# An antibody Fv against the putative copper chaperone CopZ

The surface covered on CopZ, a putative copper chaperone from Christensenella, runs from an exposed helix across a connecting loop to the face of a β-sheet. The antibody's light chain lies mainly along the helix and its heavy chain over the sheet.

Target sequence: MHKIIKIEGMTCGHCAQRVETLLNQMENVSARVYLEQNAADVDVGAQVSDETLRAVVENAGFQVTSIE

Starting design: VH: EVKLEESGGGLVQPGGSMKLSCVASGFSFIVRQMNWVRQSPEKGLDWVAEISKLRPLHVTHYAESVKGRFTISRDDSKNSVYLQMNNLRPEDTGIYYCTPTIRHLMYWGQGTLVTVSA VL: DVVMTQTPLSLPVSLGDQASISCRSSQSDPELIGLILVHWFLQKPGQSPKLLIYKNSKRFSGVPERFSGSGSGTDFTLKISRVEAEDLGVYFCSQRLLYTLTFGGGTKLEIK

A model of the two together, with the target as the first chain:
Amino acid sequence: MHKIIKIEGMTCGHCAQRVETLLNQMENVSARVYLEQNAADVDVGAQVSDETLRAVVENAGFQVTSIE
Amino acid sequence: EVKLEESGGGLVQPGGSMKLSCVASGFSFIVRQMNWVRQSPEKGLDWVAEISKLRPLHVTHYAESVKGRFTISRDDSKNSVYLQMNNLRPEDTGIYYCTPTIRHLMYWGQGTLVTVSA
Amino acid sequence: DVVMTQTPLSLPVSLGDQASISCRSSQSDPELIGLILVHWFLQKPGQSPKLLIYKNSKRFSGVPERFSGSGSGTDFTLKISRVEAEDLGVYFCSQRLLYTLTFGGGTKLEIK
Repeated sequence: MHKIIKIEGMTCGHCAQRVETLLNQMENVSARVYLEQNAADVDVGAQVSDETLRAVVENAGFQVTSIE
Repeated sequence: EVKLEESGGGLVQPGGSMKLSCVASGFSFIVRQMNWVRQSPEKGLDWVAEISKLRPLHVTHYAESVKGRFTISRDDSKNSVYLQMNNLRPEDTGIYYCTPTIRHLMYWGQGTLVTVSA
Repeated sequence: DVVMTQTPLSLPVSLGDQASISCRSSQSDPELIGLILVHWFLQKPGQSPKLLIYKNSKRFSGVPERFSGSGSGTDFTLKISRVEAEDLGVYFCSQRLLYTLTFGGGTKLEIK
């Protein structure tokens, strides 16, 4: 299942990398973060909820504005 | 079954140009980022470029060694990714692979050989 | 410009031996060191590379349990508990950091 996480507050490559690594550490999540698009492209397996994805990004210090 | 079919390689002189193609099947191409990676005996595996899925434009990233000379592009209607290579140098010689990542797995085709030699 | 250094470059073994391959990232930025995820590939003669281990320690589907990965920070290890003939080839590590995908120089696993 493919989702797009829109993210505010990533101001540099280090921010984007931190979000990408944290998402990729989740079970059944594969992520690429694009700073230029304020977004993460994610491929999620069974039972990965939008709320769990949001929590990872927001606990990293950034704001999720949508998950599509 | 994921399949990746690279083509367009061959012999070219230094300073020349060449365009590589890759046709993909067996997965949803339009939602995937795609890469080019090359391999030579002297330098091993060497990442070349990436292109994102459409959002609202494609994002591209390049290895420093190819910036300004190579352009990655894609045609989602043909499940294809391309690499336009200009001002080729002998150190660009190698087997070029297109590689998506799907659920943590990096897939590789058979590659297409590019030889840059006088 | 980050490099991934693999040691050894060549690893001669007898079948049944344990093998250990090291991969070290030259990344020095404290903010990035803890974010490194390493992947391991095997390239058999005449073939393209195939994934073995991803995210430092996770085996890809169909990879035998004799393969294990470990490590963190800048130092990562691939181990093969009992080498079989089908394991021979060149092993590569990789990382992606700040949009750049970097590969190690390879380790050739070969019979003594």

All structures and outcomes here come from prediction, with no binding measured. Residues are numbered sequentially along each chain, not by an antibody convention. Each trial modifies the best design so far, called the reference, and is judged against it.

## Trial 1: heavy-chain K53->R

It would seem that heavy-chain K53->R leaves predicted affinity higher. The lysine in CDR-H2 rests against target I4 and D41. Arginine keeps both contacts and forms a salt bridge with D41, as heavy-chain R55 loses its own. Its longer reach and broad guanidinium group probably suit this carboxylate. The variant becomes the reference.

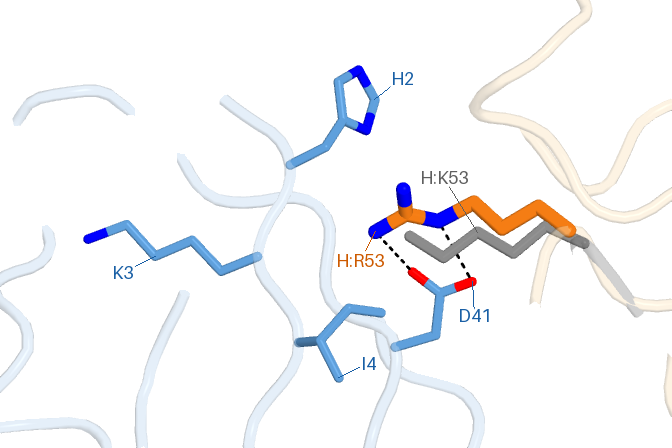
Heavy-chain K53->R near target I4 and D41, with the old side chain gray, the new one orange and target residues blue. Throughout, dashed lines are the polar contacts of just the one model drawn; the text counts only contacts that most of the models share.

## Trial 2: light-chain R96->L + L97->P

If light-chain R96->L + L97->P is introduced, the predicted verdict for binding is little change. These CDR-L3 replacements remove a positive charge beside target R32, but also loosen contact with it and with target Q17. Relieved repulsion may offset lost packing. The reference stands.

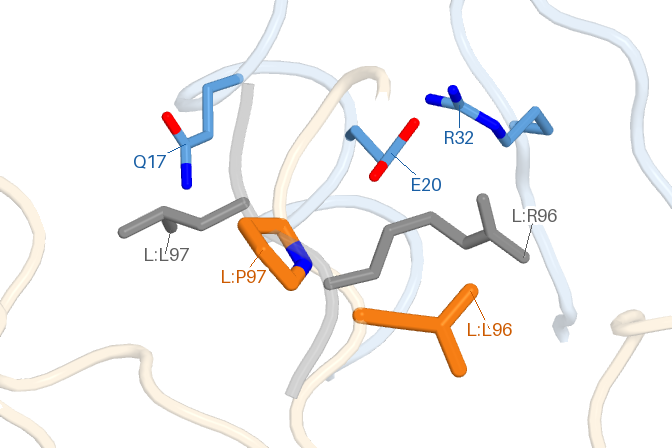
Light-chain R96->L + L97->P near target Q17, E20 and R32.

## Trial 3: heavy-chain V31->S + R32->Y

In this model, heavy-chain V31->S + R32->Y appears to leave the binder better at binding. CDR-H1 gives up valine's contact with target H2 and arginine's salt bridge with target D43, and neither new residue finds a steady partner. Heavy-chain R53, however, now pairs with D43, so the benefit may be indirect. Both replacements enter the reference.

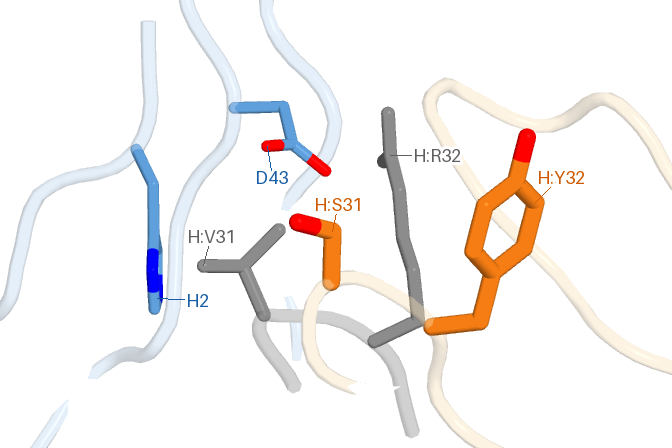
Heavy-chain V31->S + R32->Y near target H2 and D43.

## Trial 4: heavy-chain R53->L + light-chain L98->Y

Heavy-chain R53->L + light-chain L98->Y makes predicted binding weaker. Leucine stays against the sheet but cannot reproduce arginine's salt bridges with target D41 and D43 or its hydrogen bond to H2. In CDR-L3, tyrosine keeps the backbone hydrogen bonds but loses contact with target A16 and V33. Either loss could matter, and neither replacement is kept.

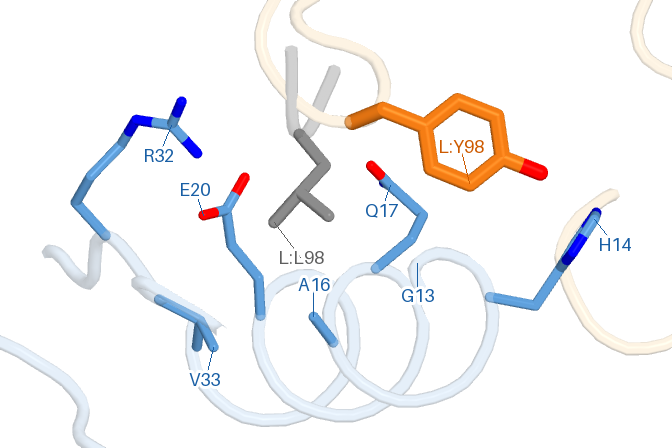
Light-chain L98->Y near target G13, A16, Q17 and V33.

## Trial 5: heavy-chain R53->N + light-chain L35->G + L98->M

The predicted effect of heavy-chain R53->N + light-chain L35->G + L98->M on binding is strongly negative. Asparagine offers target D41 a hydrogen bond in place of a salt bridge. Glycine in CDR-L1 largely vacates the helix surface at target T21, L22 and Q25, while methionine holds only target Q17. With losses so widespread, none can be singled out. The reference is unchanged.

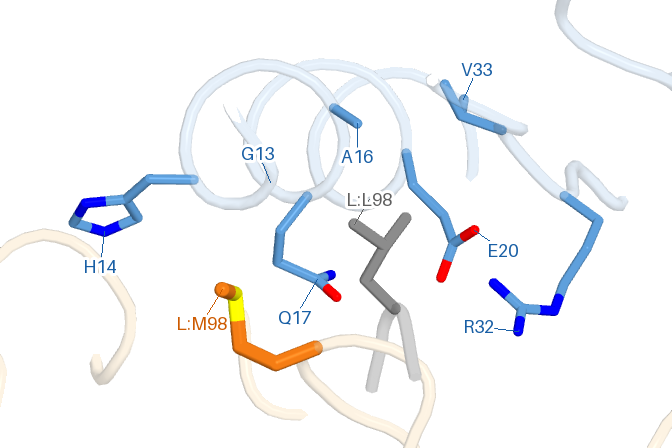
Light-chain L98->M near target G13, A16, Q17 and V33.

## Trial 6: heavy-chain R53->K + R103->G + light-chain R96->Y

The modelled interaction between the target and the heavy-chain R53->K + R103->G + light-chain R96->Y variant suffers. Lysine bridges to target D41 but misses D43 and H2, and glycine removes a CDR-H3 contact with D43. Tyrosine hydrogen-bonds to target R32, apparently without making up the difference. The variant is set aside.

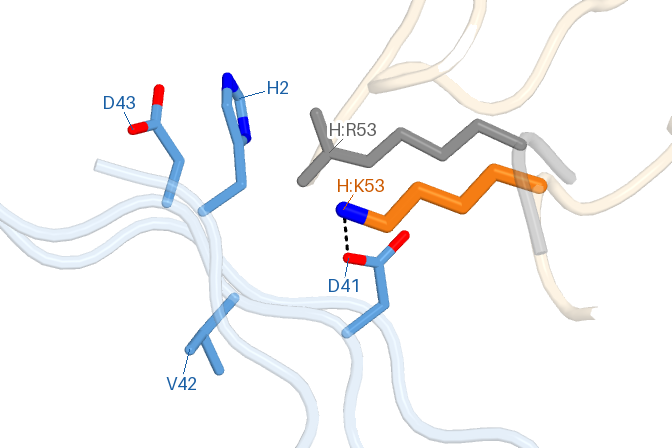
Heavy-chain R53->K near target H2, D41 and D43.

## Trial 7: heavy-chain L57->N

It would seem that heavy-chain L57->N leaves predicted affinity about where it was. Leucine and asparagine alike only graze target Q37, so polarity probably matters little at this edge of CDR-H2. The reference keeps leucine.

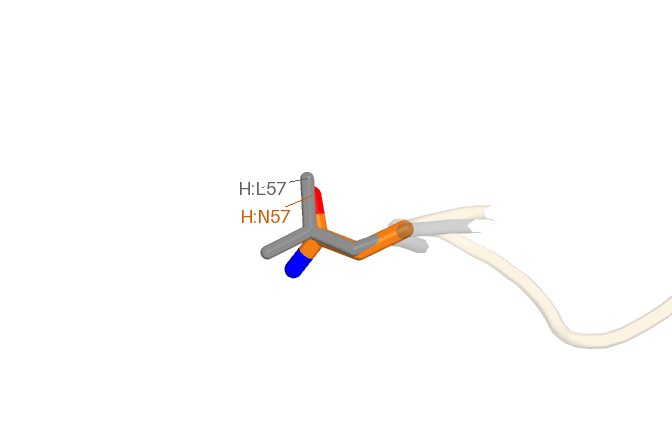
Heavy-chain L57->N, with no target residue close enough to be drawn.

## Trial 8: light-chain D29->E + L35->I + Y99->I

If light-chain D29->E + L35->I + Y99->I is introduced, the predicted verdict is severe impairment. Glutamate preserves the hydrogen bond to target H14, and position 99 makes only marginal contact before or after. Isoleucine at 35 retains target T21 but loses L22 and Q25, perhaps because branching near the backbone fits the helix poorly. Its share of the decline is uncertain, and the reference stands.

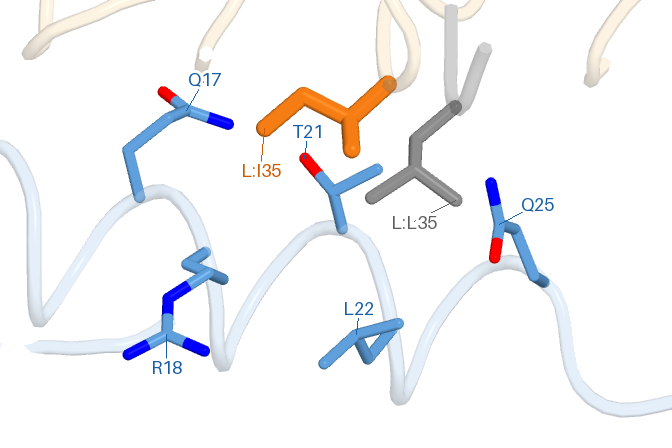
Light-chain L35->I near target T21, L22 and Q25.

## Trial 9: heavy-chain L57->F + light-chain R96->Y

In this model, heavy-chain L57->F + light-chain R96->Y appears to leave the binder worse at binding. Phenylalanine finds no steady partner. Tyrosine exchanges a like-charge encounter with target R32 for a hydrogen bond and meets target E20. However, nearby light-chain L98 loses target A16 and its backbone bond to target R32, as in trial 6, suggesting that the ring disturbs the loop. Neither replacement is kept.

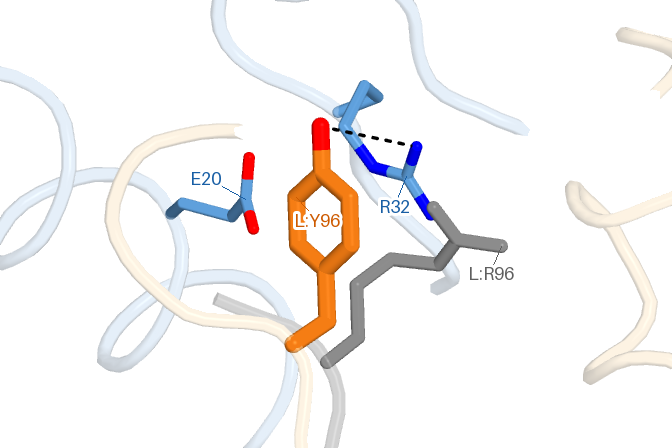
Light-chain R96->Y near target E20 and R32.

## Trial 10: light-chain L37->A + L98->F

Light-chain L37->A + L98->F makes predicted binding much weaker. Alanine is too short to maintain the CDR-L1 contact with target N24. Phenylalanine touches target H14 but gives up A16, V33 and the backbone bond to target R32, as though it cannot settle where leucine does. Both leucines remain in the reference.

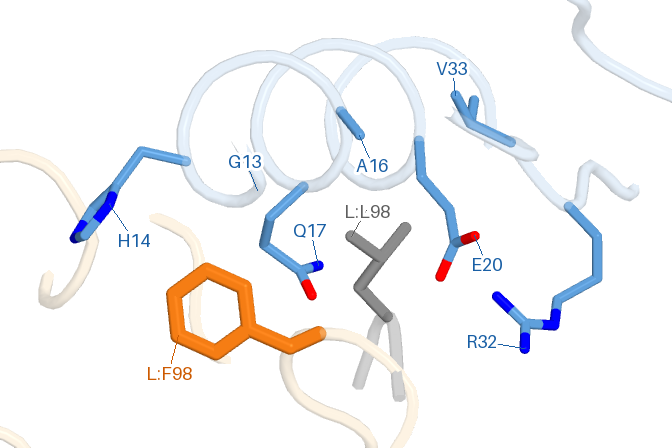
Light-chain L98->F near target G13, H14, A16, Q17 and V33.

## Trial 11: heavy-chain R53->F + light-chain D29->G

The computed effect of heavy-chain R53->F + light-chain D29->G on binding is strongly negative. Phenylalanine lies against target H2 and D41 but offers no charge to the aspartates. Glycine loses the hydrogen bond to target H14, although light-chain E31 picks one up. Lost polar pairing at either site could be responsible. The reference stands.

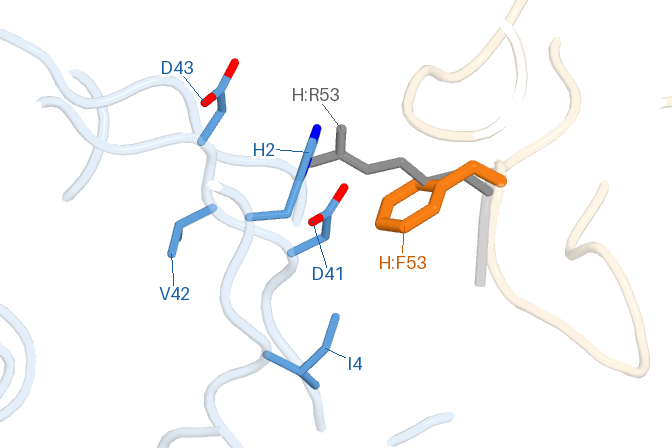
Heavy-chain R53->F near target H2, D41 and D43.

## Trial 12: light-chain L98->K

The modelled interaction between the target and the light-chain L98->K variant suffers greatly. Lysine keeps target G13 and the backbone bond to Q17, but loses A16, V33 and the backbone bond to target R32. Made alone, this replacement shows that the position matters. The likely reason is that a compact hydrophobic side chain fits between helix and sheet better than a long, charged one. Leucine stays.

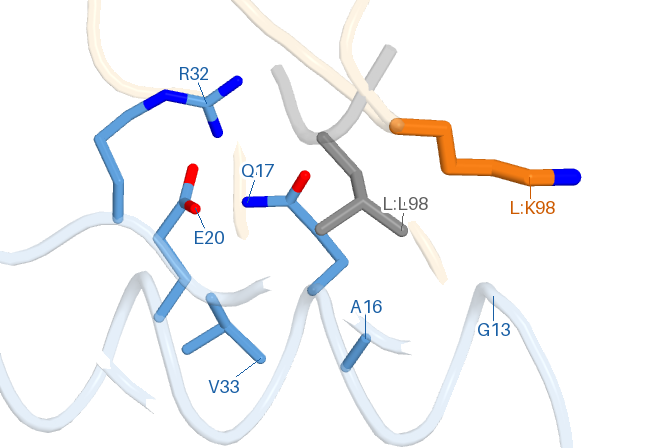
Light-chain L98->K near target G13, A16, Q17, R32 and V33.

## Trial 13: heavy-chain L54->Y + light-chain L35->K + L97->K

It would seem that heavy-chain L54->Y + light-chain L35->K + L97->K leaves predicted affinity far lower. Tyrosine trades target Y34 and D41 for I4 and A39. Lysine at 35 preserves leucine's contacts, while lysine at 97 loses a backbone bond to target R32. The contacts explain little of so large a decline, though added positive charge near target arginines may contribute. The variant is dropped.

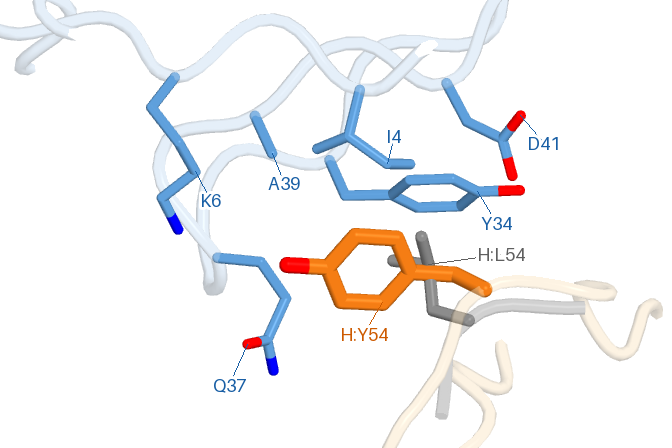
Heavy-chain L54->Y near target I4, Y34, Q37, A39 and D41.

## Trial 14: heavy-chain S52->P + light-chain L35->K + L97->F

If heavy-chain S52->P + light-chain L35->K + L97->F is introduced, the predicted verdict is marked impairment. Proline still meets target Y34, but heavy-chain L54 loses its hold on the sheet, possibly because CDR-H2 is reshaped. Lysine again preserves the helix contacts, and phenylalanine exchanges the backbone bond to target R32 for contact with Q17. The reference is unchanged.

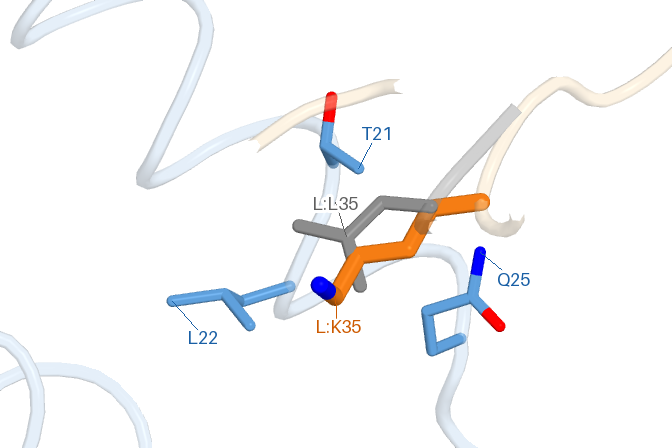
Light-chain L35->K near target T21, L22 and Q25.

## Trial 15: heavy-chain P56->L + I102->N + R103->I

In this model, heavy-chain P56->L + I102->N + R103->I appears to leave the binder far better at binding. Where proline had no steady contact, leucine covers target I4, Y34, Q37 and D41. In CDR-H3, asparagine hydrogen-bonds to target D43, which the old isoleucine only brushed, and position 103 moves from D43 to target S30, bonding through the backbone. Heavy-chain R53 releases target H2 and D43, while heavy-chain S31 and Y32 engage H2. Fuller coverage of the sheet plausibly explains the gain, though no replacement is tested alone. All three enter the reference.

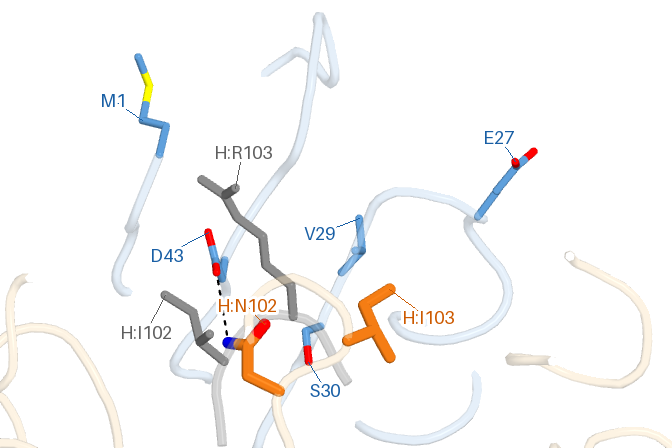
Heavy-chain I102->N + R103->I near target S30 and D43.

## Trial 16: heavy-chain L56->I + I103->G + light-chain L98->A

Heavy-chain L56->I + I103->G + light-chain L98->A makes predicted binding much weaker. Isoleucine keeps most of leucine's contacts but misses target D41, glycine loses target S30, and alanine no longer reaches target G13, A16 or V33. Heavy-chain R53 regains target H2 and D43, but this apparently cannot offset the thinner packing. The reference stands.

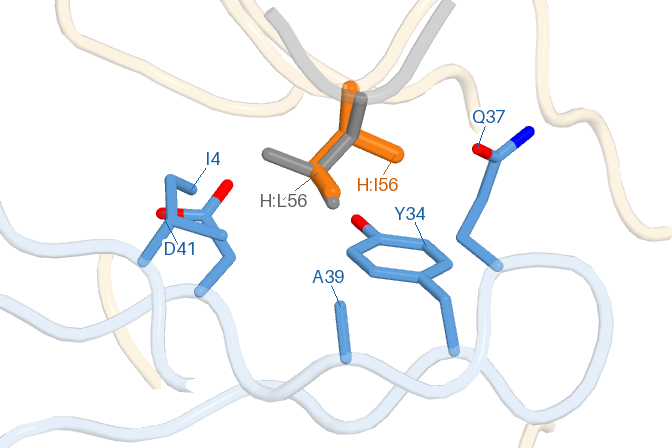
Heavy-chain L56->I near target I4, Y34, Q37 and D41.

## What this target wants from a binder

The best design is that of trial 15, predicted to bind far better than the start through a confidently modelled interface. It carries heavy-chain V31->S + R32->Y + K53->R + P56->L + I102->N + R103->I and the original light chain.

Final design: VH: EVKLEESGGGLVQPGGSMKLSCVASGFSFISYQMNWVRQSPEKGLDWVAEISRLRLLHVTHYAESVKGRFTISRDDSKNSVYLQMNNLRPEDTGIYYCTPTNIHLMYWGQGTLVTVSA VL: DVVMTQTPLSLPVSLGDQASISCRSSQSDPELIGLILVHWFLQKPGQSPKLLIYKNSKRFSGVPERFSGSGSGTDFTLKISRVEAEDLGVYFCSQRLLYTLTFGGGTKLEIK

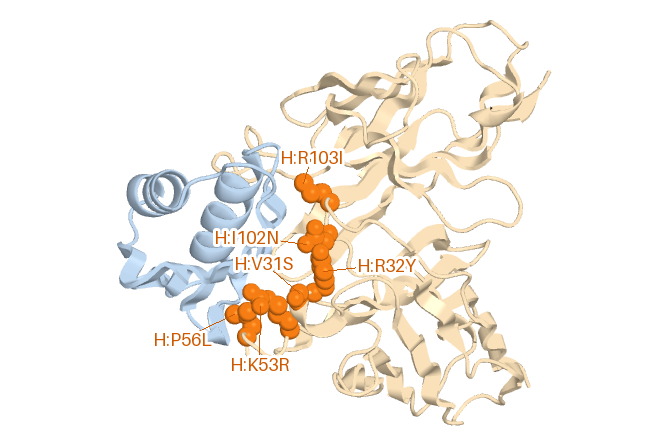
The final complex, with the target pale blue, the binder pale orange and side chains that differ from the start shown as orange spheres.

On the sheet, the predictions favor arginine at heavy-chain 53, paired with target D41. As a group, they also favor heavy-chain L56 over target I4 and Y34, N102 as a hydrogen-bond donor to target D43, and I103 against target S30. Heavy-chain S31 and Y32 cover target H2, while heavy-chain E50, never varied, pairs with target R32.

Along the helix, they favor leucine at light-chain 98, beside target A16 and V33. Lysine there is strongly disfavored, and aromatic residues, methionine and alanine appear only in poorer variants. Combined trials support, less directly, keeping leucines at light-chain 35 and 37 and an acidic side chain at light-chain 29 facing target H14.

The predictions argue against stripping these side chains down, enlarging light-chain L98, or removing the charge at heavy-chain 53. They give no reward for merely removing the like charge at light-chain 96.